User: I have a nanobody design against a bacterial thiamine-binding protein domain-containing protein. How does it sit?

Target: MLVLFSTFPVDKGESLSSEVARVIQLIDDSGLNYQTTAMGTLIEGEWDQVMALVKQCHMALRQSSRRVYTRLTIDDREGAKDQLTGKVASIETRLGKGIRK

Starting nanobody: EVQLVESGGGLVQPGGSLRLSCAASDYISSFDMIGWYRQAPGKGREFVAAIIDGVITEYADSVKGRFTISRDNSKNTVYLQMNSLRAEDTAVYYCAAFSTGGGGSEYWGQGTQVTVSS

Predicted structure:
């Protein structure tokens, strides 16, 4: 299953980009294959794994914000695997040095 | 670099109206959220209104029913129509835009002063 995911707090002033960075760290810590894009983060995984991660990210923001906006687009195709070009080990190495592209 | 330029601030009497404009150097449809924040003297910056995904409008409770956010894509501009202005609306108003892509980006204008006094 491949999902395009974004979440951000609506009522924050100066910390929106730091909150997004915190969300990216949670995604990286999950061990799921992911790739950041200009439109959000692509995540590959099983239904329950991805949805648990999505809930974790949304609720982490809700702890410090009264309003959180979350988008999720799901492409669930029977038999589809390895739809991301990134490698898990390569992504983990780059995140150890920062999430920069 | 994205640039946001506010205009339309000024001095107005209580009960009056102002229309703020925010001109963007990039297409406003490319942002996940674009809108208005304000900062009164001695206070933190607070959310006022935003357009999310180009179509969803959100307002702070303190301005709901008095302020209206809108956009004009042909002028690449976002507006804040402020009606029934009160002394507590006095602040510097900032245009801000946000994208979640690339690990998150936020852009801020320089601000425009709105003063509500008799």
């Amino acid at each position: 299953m491949l999902v395009l995911f974004s979440t951000f707090p609506v009522d924050k002033g100066e910390s929106l980009s730091s909150e997004v960075a915190r969300v990216i760290q949670l995604i990286d810590d999950s061990g799921l294959n992911y790739q950041t894009t200009a439109m959000g983060t692509l995540i590959e995984g099983e239904w329950d794994q991805v949805m648990a991660l999505v809930k974790q990210c949304h609720m982490a923001l809700r702890q410090s914000s009264r309003r959180v906006y979350t988008r999720l687009t799901i492409d669930d195709r029977e038999g589809a695997k390895d739809q991301l070009t990134g490698k898990v080990a390569s992504i983990e190495t780059r995140l150890g040095k920062g999430i920069r592209k | 670099e994205v640039q946001l330029v506010e205009s339309g601030g000024g001095l107005v009497q209580p009960g009056g109206s102002l229309r703020l404009s925010c001109a963007a150097s990039d297409y406003i449809s490319s942002f996940d959220m674009i809108g208005w924040y304000r900062q009164a003297p001695g206070k933190g910056r607070e959310f006022v209104a935003a357009i999310i995904d180009g179509v969803i409008t959100e307002y702070a409770d303190s301005v709901k029913g008095r302020f209206t956010i809108s956009r004009d894509n042909s002028k690449n501009t976002v507006y804040l129509q402020m009606n029934s202005l009160r002394a507590e609306d006095t602040a510097v108003y900032y245009c801000a835009a946000f994208s979640t892509g690339g690990g998150g980006s936020e852009y801020w204008g320089q601000g425009t002063q709105v003063t509500v006094s008799s």

Model: Numbering runs sequentially along each chain, not by an antibody scheme. The binder's CDR1 and CDR2 cover a target sheet and its loops: Met33 and Ile52 meet target Val10, Asp32 and Asp53 form salt bridges with target Arg71, and Glu58 pairs with target Arg67. CDR3 reaches from target Phe8 to the helix bearing Leu16, Ser17 and Val20, while framework Tyr37 hydrogen-bonds to the target's backbone.

All structures here are modeled, so every effect on binding is a prediction.

User: The first trial is D53P/G101S. Asp53 bonds with target Tyr69 and Arg71, and Gly101 grazes target Ala38. What happens?

Model: Binding is predicted to be essentially unchanged, and the starting design remains the incumbent. Pro53 gives up those bonds, but Ser101 rests against target Ala38 and binder Val55 reaches target Tyr69. Gains may offset losses.

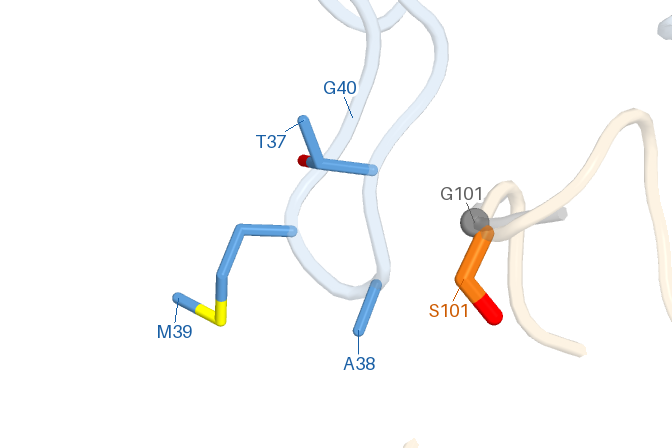
G101S beside target Thr37, Ala38 and Met39, with the old side chain gray, the new one orange and target residues blue. Each close-up shows one of several predicted models, with close polar atoms joined by dashes; some don't hold up in repeat predictions, and the text doesn't count them.

User: What about E58D/T100A? Glu58 pairs with target Arg67, and Thr100 lies against target Ser6 and Phe8.

Model: This pair is predicted to boost binding and becomes the incumbent. Asp58 bridges target Arg66 and Arg67 and touches Val10, while binder Thr57 and Tyr59 gain backbone hydrogen bonds to those arginines. Ala100 makes only light contact. The shorter acid may draw CDR2 closer, though neither mutation is tested alone.

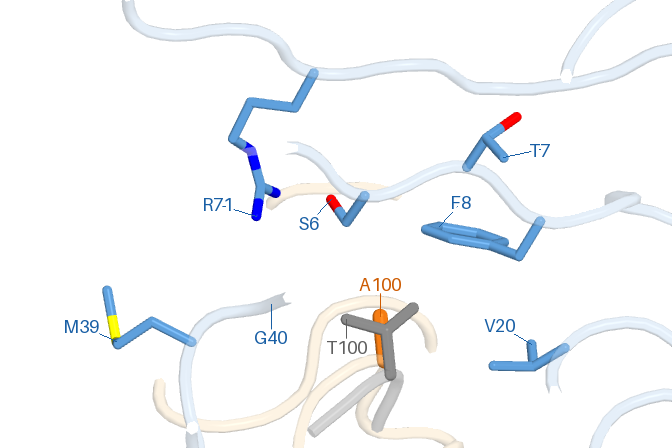
T100A near target Ser6, Phe8 and Val20.

User: Next is I56L/G103L. Ile56 leans on target Tyr69, and Gly103 skims target Val20 and Ile24.

Model: The prediction is advantageous, so both carry forward. Leu56 keeps the same partner, and Leu103 settles against target Ile24. Added hydrophobic contact is a plausible cause, but either leucine could contribute.

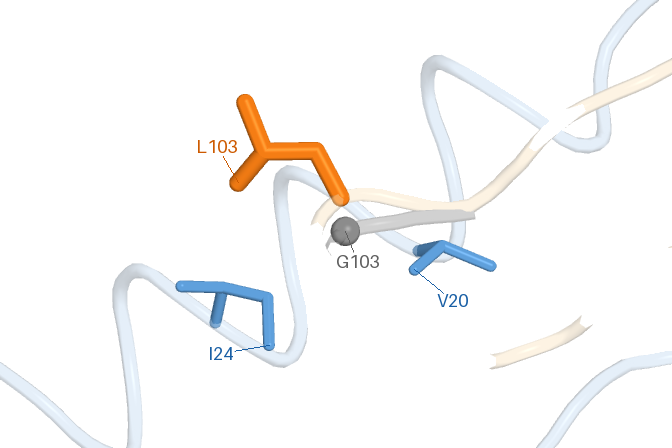
G103L with target Val20 and Ile24.

User: And M33F/I52L? Both original residues touch target Phe8 and Val10; Met33 also reaches target Leu16, and Ile52 target Tyr69.

Model: Together they are predicted to diminish binding, so the incumbent stays. Phe33 retains only target Phe8, and Leu52 loses target Tyr69. Both are still hydrophobic, which suggests that shape matters on this patch.

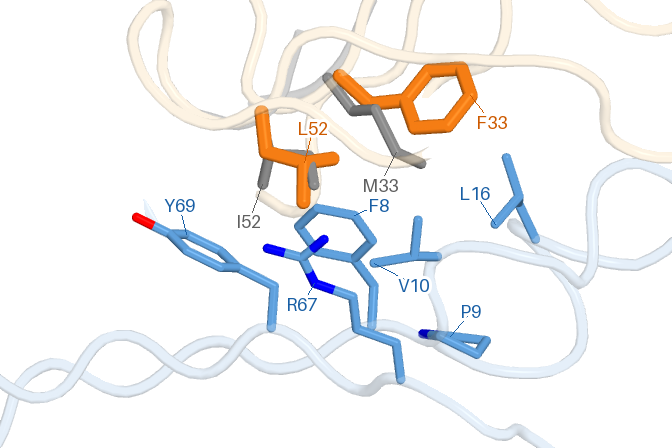
M33F/I52L around target Phe8, Val10, Leu16 and Tyr69.

User: How does I52N/L103G fare? Ile52 sits among target Phe8, Val10 and Tyr69, and Leu103 meets target Ile24.

Model: It is predicted to be severely damaging and is dropped. No reliable bound arrangement emerges, so there are no contacts to read. Earlier designs dock with Gly103, which casts suspicion on placing polar asparagine in a hydrophobic cluster.

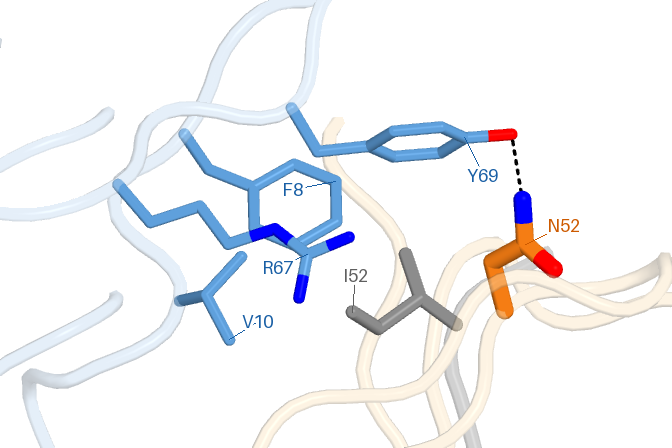
I52N with target Phe8, Val10 and Tyr69.

User: Consider F98L/G102D. Phe98 contacts target Phe8, Leu16 and Val20, and Gly102 bonds backbone to backbone with target Thr37.

Model: Predicted binding diminishes, and the pair is set aside. Both replacements keep those partners, although binder Tyr37 loses a hydrogen bond to the backbone of target Gly13. The contacts do not clearly explain the decline.

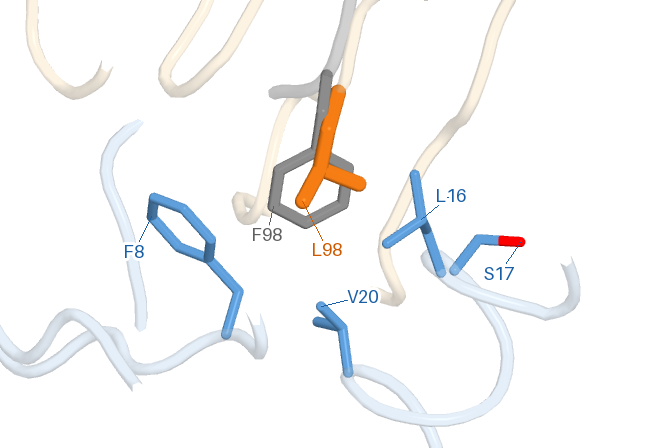
F98L beside target Phe8, Leu16 and Val20.

User: What does G104Y do alone? Gly104 only brushes target Ser17 and Val20.

Model: It is predicted to boost binding and joins the incumbent. Tyr104 lies across target Leu16, Ser17 and Val20, probably covering helix surface that glycine leaves open. Nearby, binder Ala100 engages target Phe8 and Leu16, while binder Phe98 withdraws from target Phe8 and Val20.

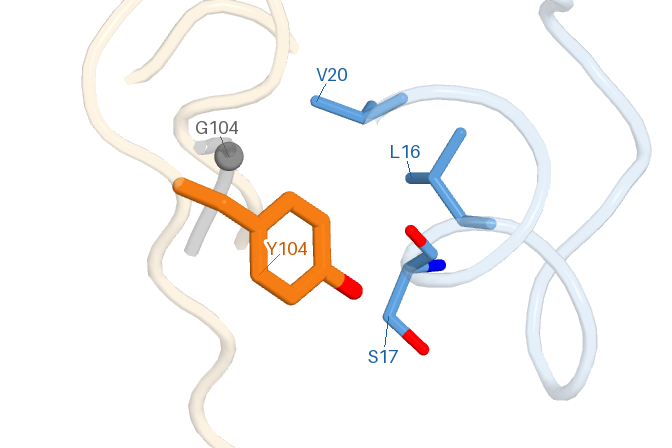
G104Y with target Leu16, Ser17 and Val20.

User: Now D53E/A100G. Asp53 bonds with target Tyr69 and Arg71, and Ala100 touches target Phe8 and Leu16.

Model: These are predicted to diminish binding sharply, so neither is kept. Glu53 preserves the salt bridge but not the hydrogen bond, and Gly100 loses alanine's contacts. Since even proline at 53 is tolerated in an earlier pair, the missing methyl at 100 is the likelier culprit.

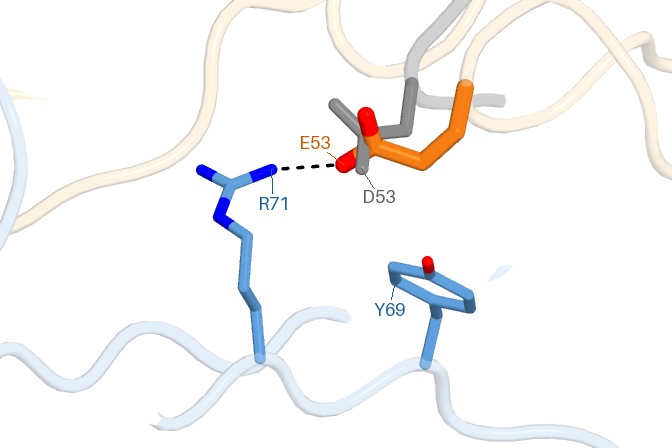
D53E next to target Tyr69 and Arg71.

User: What of G101L/Y104Q? Gly101 lightly contacts the target strand around Ser6, and Tyr104 covers target Leu16, Ser17 and Val20.

Model: The combination is predicted to be highly damaging and is discarded. Leu101 reaches target Ala38, but Gln104 finds no lasting partner. Binder Leu103, which in the incumbent lies along target Thr36 and Thr37, loses its hold there, suggesting that CDR3 shifts.

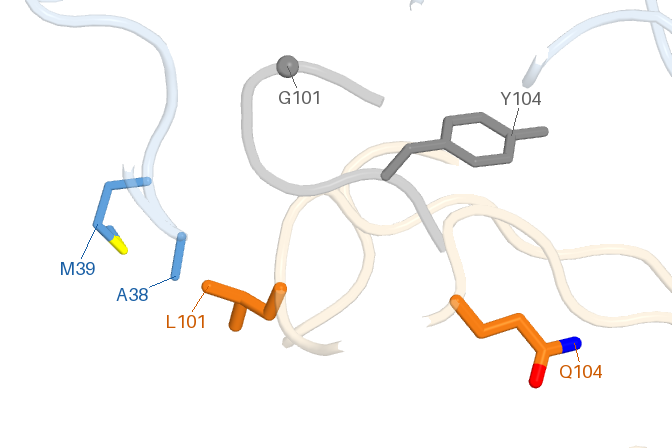
G101L/Y104Q near target Ala38 and Met39, with the old binder overlaid on the new pose.

User: And G101S/Y104K, replacing the same lightly engaged glycine and helix-covering tyrosine?

Model: This is predicted to diminish binding, leaving the incumbent in place. Ser101 hydrogen-bonds to the backbone of target Ala38, but Lys104 fails to engage, and binder Leu103 again loses its hold. A flexible, charged side chain seems a poor substitute for the ring.

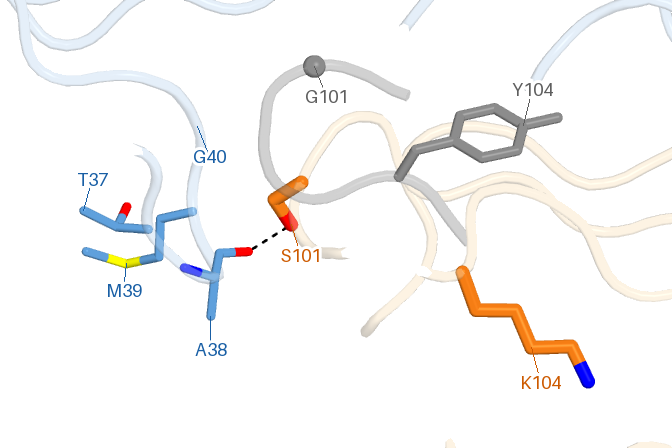
G101S/Y104K near target Thr37, Ala38 and Met39, with the old binder superimposed on the new pose.

User: Take D32R/Y59F. Asp32 touches target Phe8 and pairs with Arg71, and Tyr59's backbone bonds to target Arg66.

Model: Predicted binding diminishes steeply, and the pair is rejected. Phe59 keeps the backbone bond. Arg32 gains one to the backbone of target Met39, but puts positive charge beside target Arg71. Repulsion replacing attraction is the probable cost.

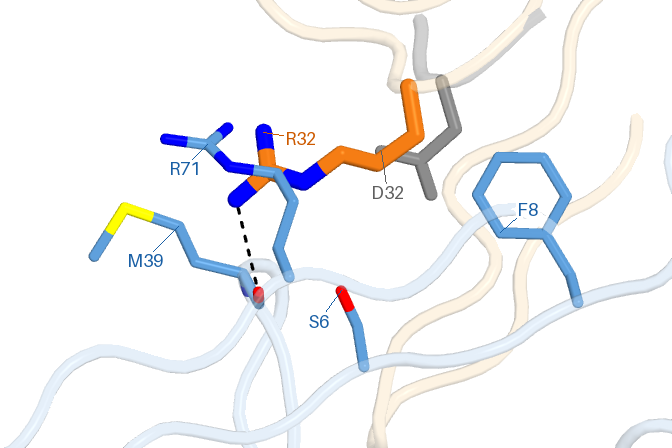
D32R among target Phe8, Met39 and Arg71.

User: What follows from V55R/L103H? Val55 has no persistent target partner. Leu103 lies along target Thr36, Thr37 and Ala38, bonding backbone to backbone with Thr37.

Model: The pair is predicted to be advantageous and forms the new incumbent. His103 keeps those contacts and adds a hydrogen bond to the backbone of target Thr36. Arg55 stays unengaged, so histidine's polar ring is the likelier source of the gain.

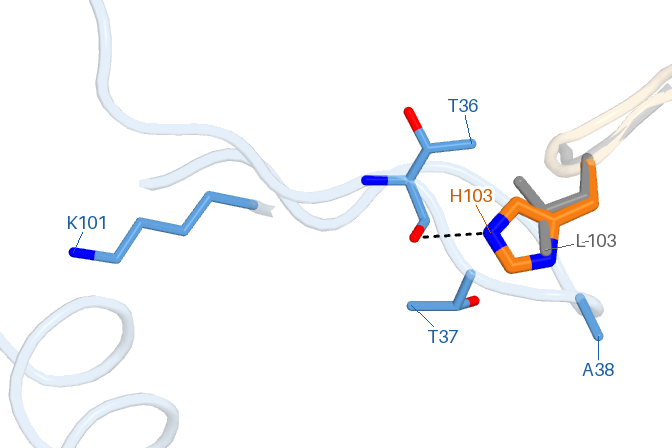
L103H with target Thr36, Thr37, Ala38 and Lys101.

User: How about Y104M? Tyr104 covers target Leu16, Ser17 and Val20, and here also hydrogen-bonds to that serine's backbone.

Model: This single mutation is predicted to be very damaging, so tyrosine stays. Met104 loses target Leu16 and the hydrogen bond, and binder His103 loses its backbone pairing with target Thr37. Hydrophobicity alone appears insufficient; tyrosine may also brace the loop.

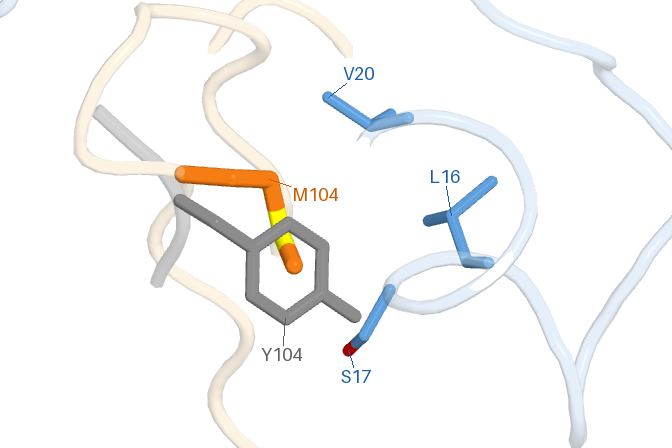
Y104M against target Leu16, Ser17 and Val20.

User: Next, G54N/H103L. Gly54 has no regular target contact, and His103 holds target Thr36, Thr37 and Ala38.

Model: They are predicted to diminish binding and are not retained. Asn54 contacts nothing consistently, while Leu103 keeps everything except the hydrogen bond to target Thr36. That supports a role for the bond, though losing Gly54's flexibility could also matter.

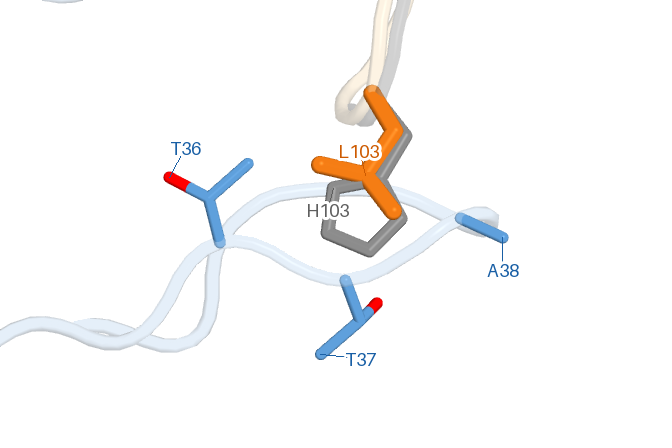
H103L beside target Thr36, Thr37 and Ala38.

User: And H103L/E106D? His103 has those same partners, and Glu106 grazes target Glu14 and Ser17.

Model: Here the prediction is strongly damaging, and the incumbent stands. Leu103 leaves its partners and merely brushes target Ile24, Asp106 is disengaged, and binder Tyr104 loses its hydrogen bond. Because Leu103 stays put in the previous trial, shortening residue 106 may help unsettle CDR3.

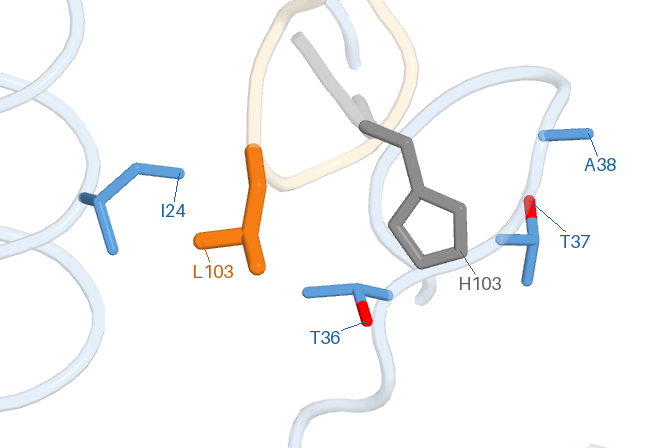
H103L with target Ile24, Thr36, Thr37 and Ala38.

User: What about D32L/T57N? Asp32 meets target Phe8 and Arg71, and Thr57's backbone bonds to target Arg67.

Model: Binding is predicted to diminish greatly, so neither carries forward. Asn57 preserves the backbone bond. Leu32 touches both of aspartate's partners but cannot form a salt bridge, suggesting that the negative charge itself matters.

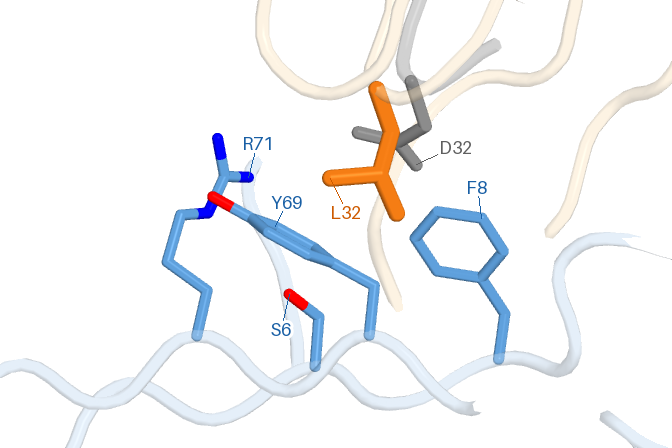
D32L near target Phe8 and Arg71.

User: Then D58E/A100H. Asp58 bridges target Arg66 and Arg67, and Ala100 nestles against target Phe8 and Leu16.

Model: This pair is predicted to be heavily damaging and is dropped. Glu58 loses target Arg66, although binder Asp61 picks it up. His100 touches target Ser6 and Phe8 but not Leu16. Both sites may suit shorter side chains, but the two effects cannot be separated.

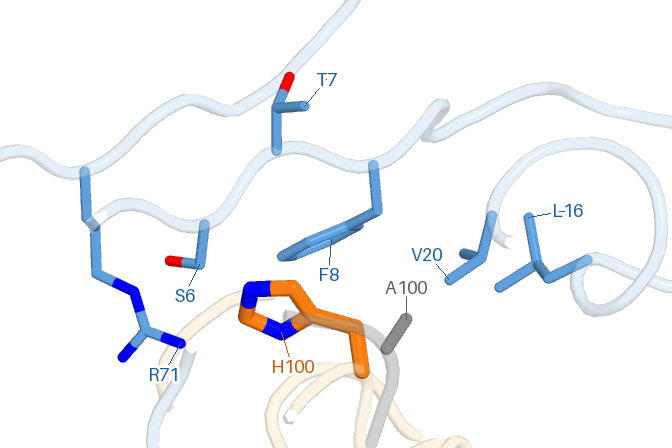
A100H among target Ser6, Phe8, Leu16 and Arg71.

User: How does F98L/Y104H do? Phe98 now contacts target Gly13 and Leu16, and Tyr104 spans target Leu16, Ser17 and Val20.

Model: Predicted binding diminishes markedly, and the incumbent is unchanged. Leu98 trades target Gly13 for Phe8. His104 loses target Leu16 and the hydrogen bond to Ser17, so the smaller ring probably cannot fill tyrosine's place, though Leu98 may share the blame.

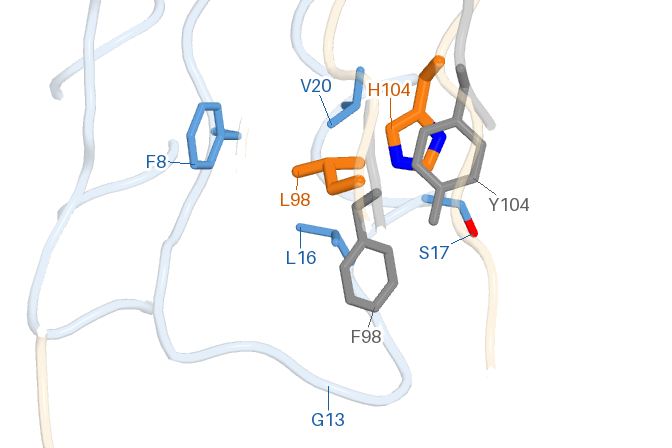
F98L/Y104H around target Phe8, Gly13, Leu16, Ser17 and Val20.

User: And D32R/Y104F? Asp32 pairs with target Arg71, and Tyr104 covers the helix while bonding to target Ser17.

Model: These are predicted to be seriously damaging and are not adopted. Arg32 hydrogen-bonds to target Ser6 but again crowds Arg71 with like charge. Phe104 keeps the helix packing without the hydrogen bond. Arg32 also appears in an earlier large decline, so the hydroxyl's own value remains uncertain.

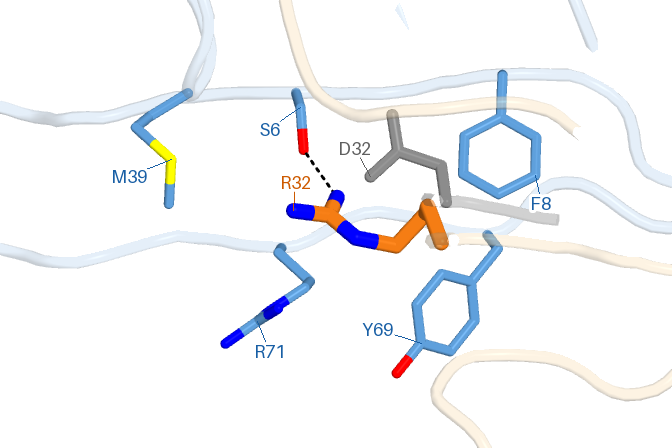
D32R with target Ser6, Phe8 and Arg71.

User: Which design is best overall?

Model: The incumbent established by V55R/L103H. Relative to the start it carries V55R/I56L/E58D/T100A/G103H/G104Y, which together are predicted to boost binding greatly, with a confidently modeled interface.

Final nanobody: EVQLVESGGGLVQPGGSLRLSCAASDYISSFDMIGWYRQAPGKGREFVAAIIDGRLTDYADSVKGRFTISRDNSKNTVYLQMNSLRAEDTAVYYCAAFSAGGHYSEYWGQGTQVTVSS

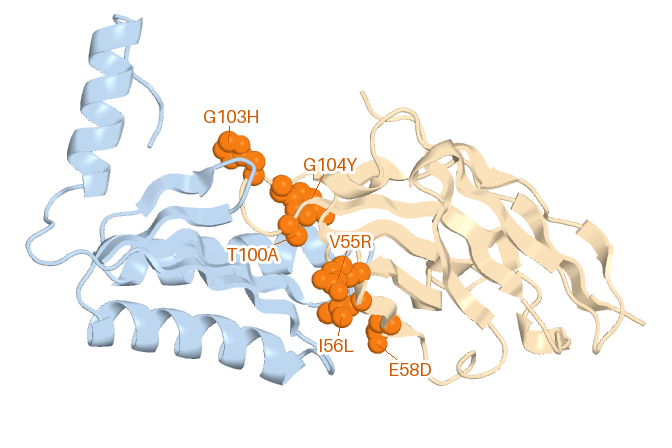
The whole final complex, with the target pale blue, the binder pale orange and side chains that differ from the start as orange spheres.

User: What does this target want from a binder?

Model: The predictions favor a closely fitted hydrophobic center flanked by acids. Binder Met33, Ile52 and Leu56 cover the patch formed by target Phe8, Val10 and Tyr69. Asp32 supplies negative charge at target Arg71, and Asp58 reaches target Arg66 and Arg67. Asp53 also pairs with target Arg71 but appears more dispensable.

In CDR3, they favor Phe98 and a small Ala100 beside target Leu16, histidine at 103 to hydrogen-bond along target Thr36 and Thr37, and tyrosine across the target helix at 104. Tyrosine has the clearest support, since it alone is tested by single mutations.

The predictions argue against a positive or hydrophobic residue at binder position 32, a polar one at 52, glycine or a bulky ring at 100, and smaller or flexible replacements for Tyr104. Most of these cautions rest on paired mutations and are correspondingly less certain.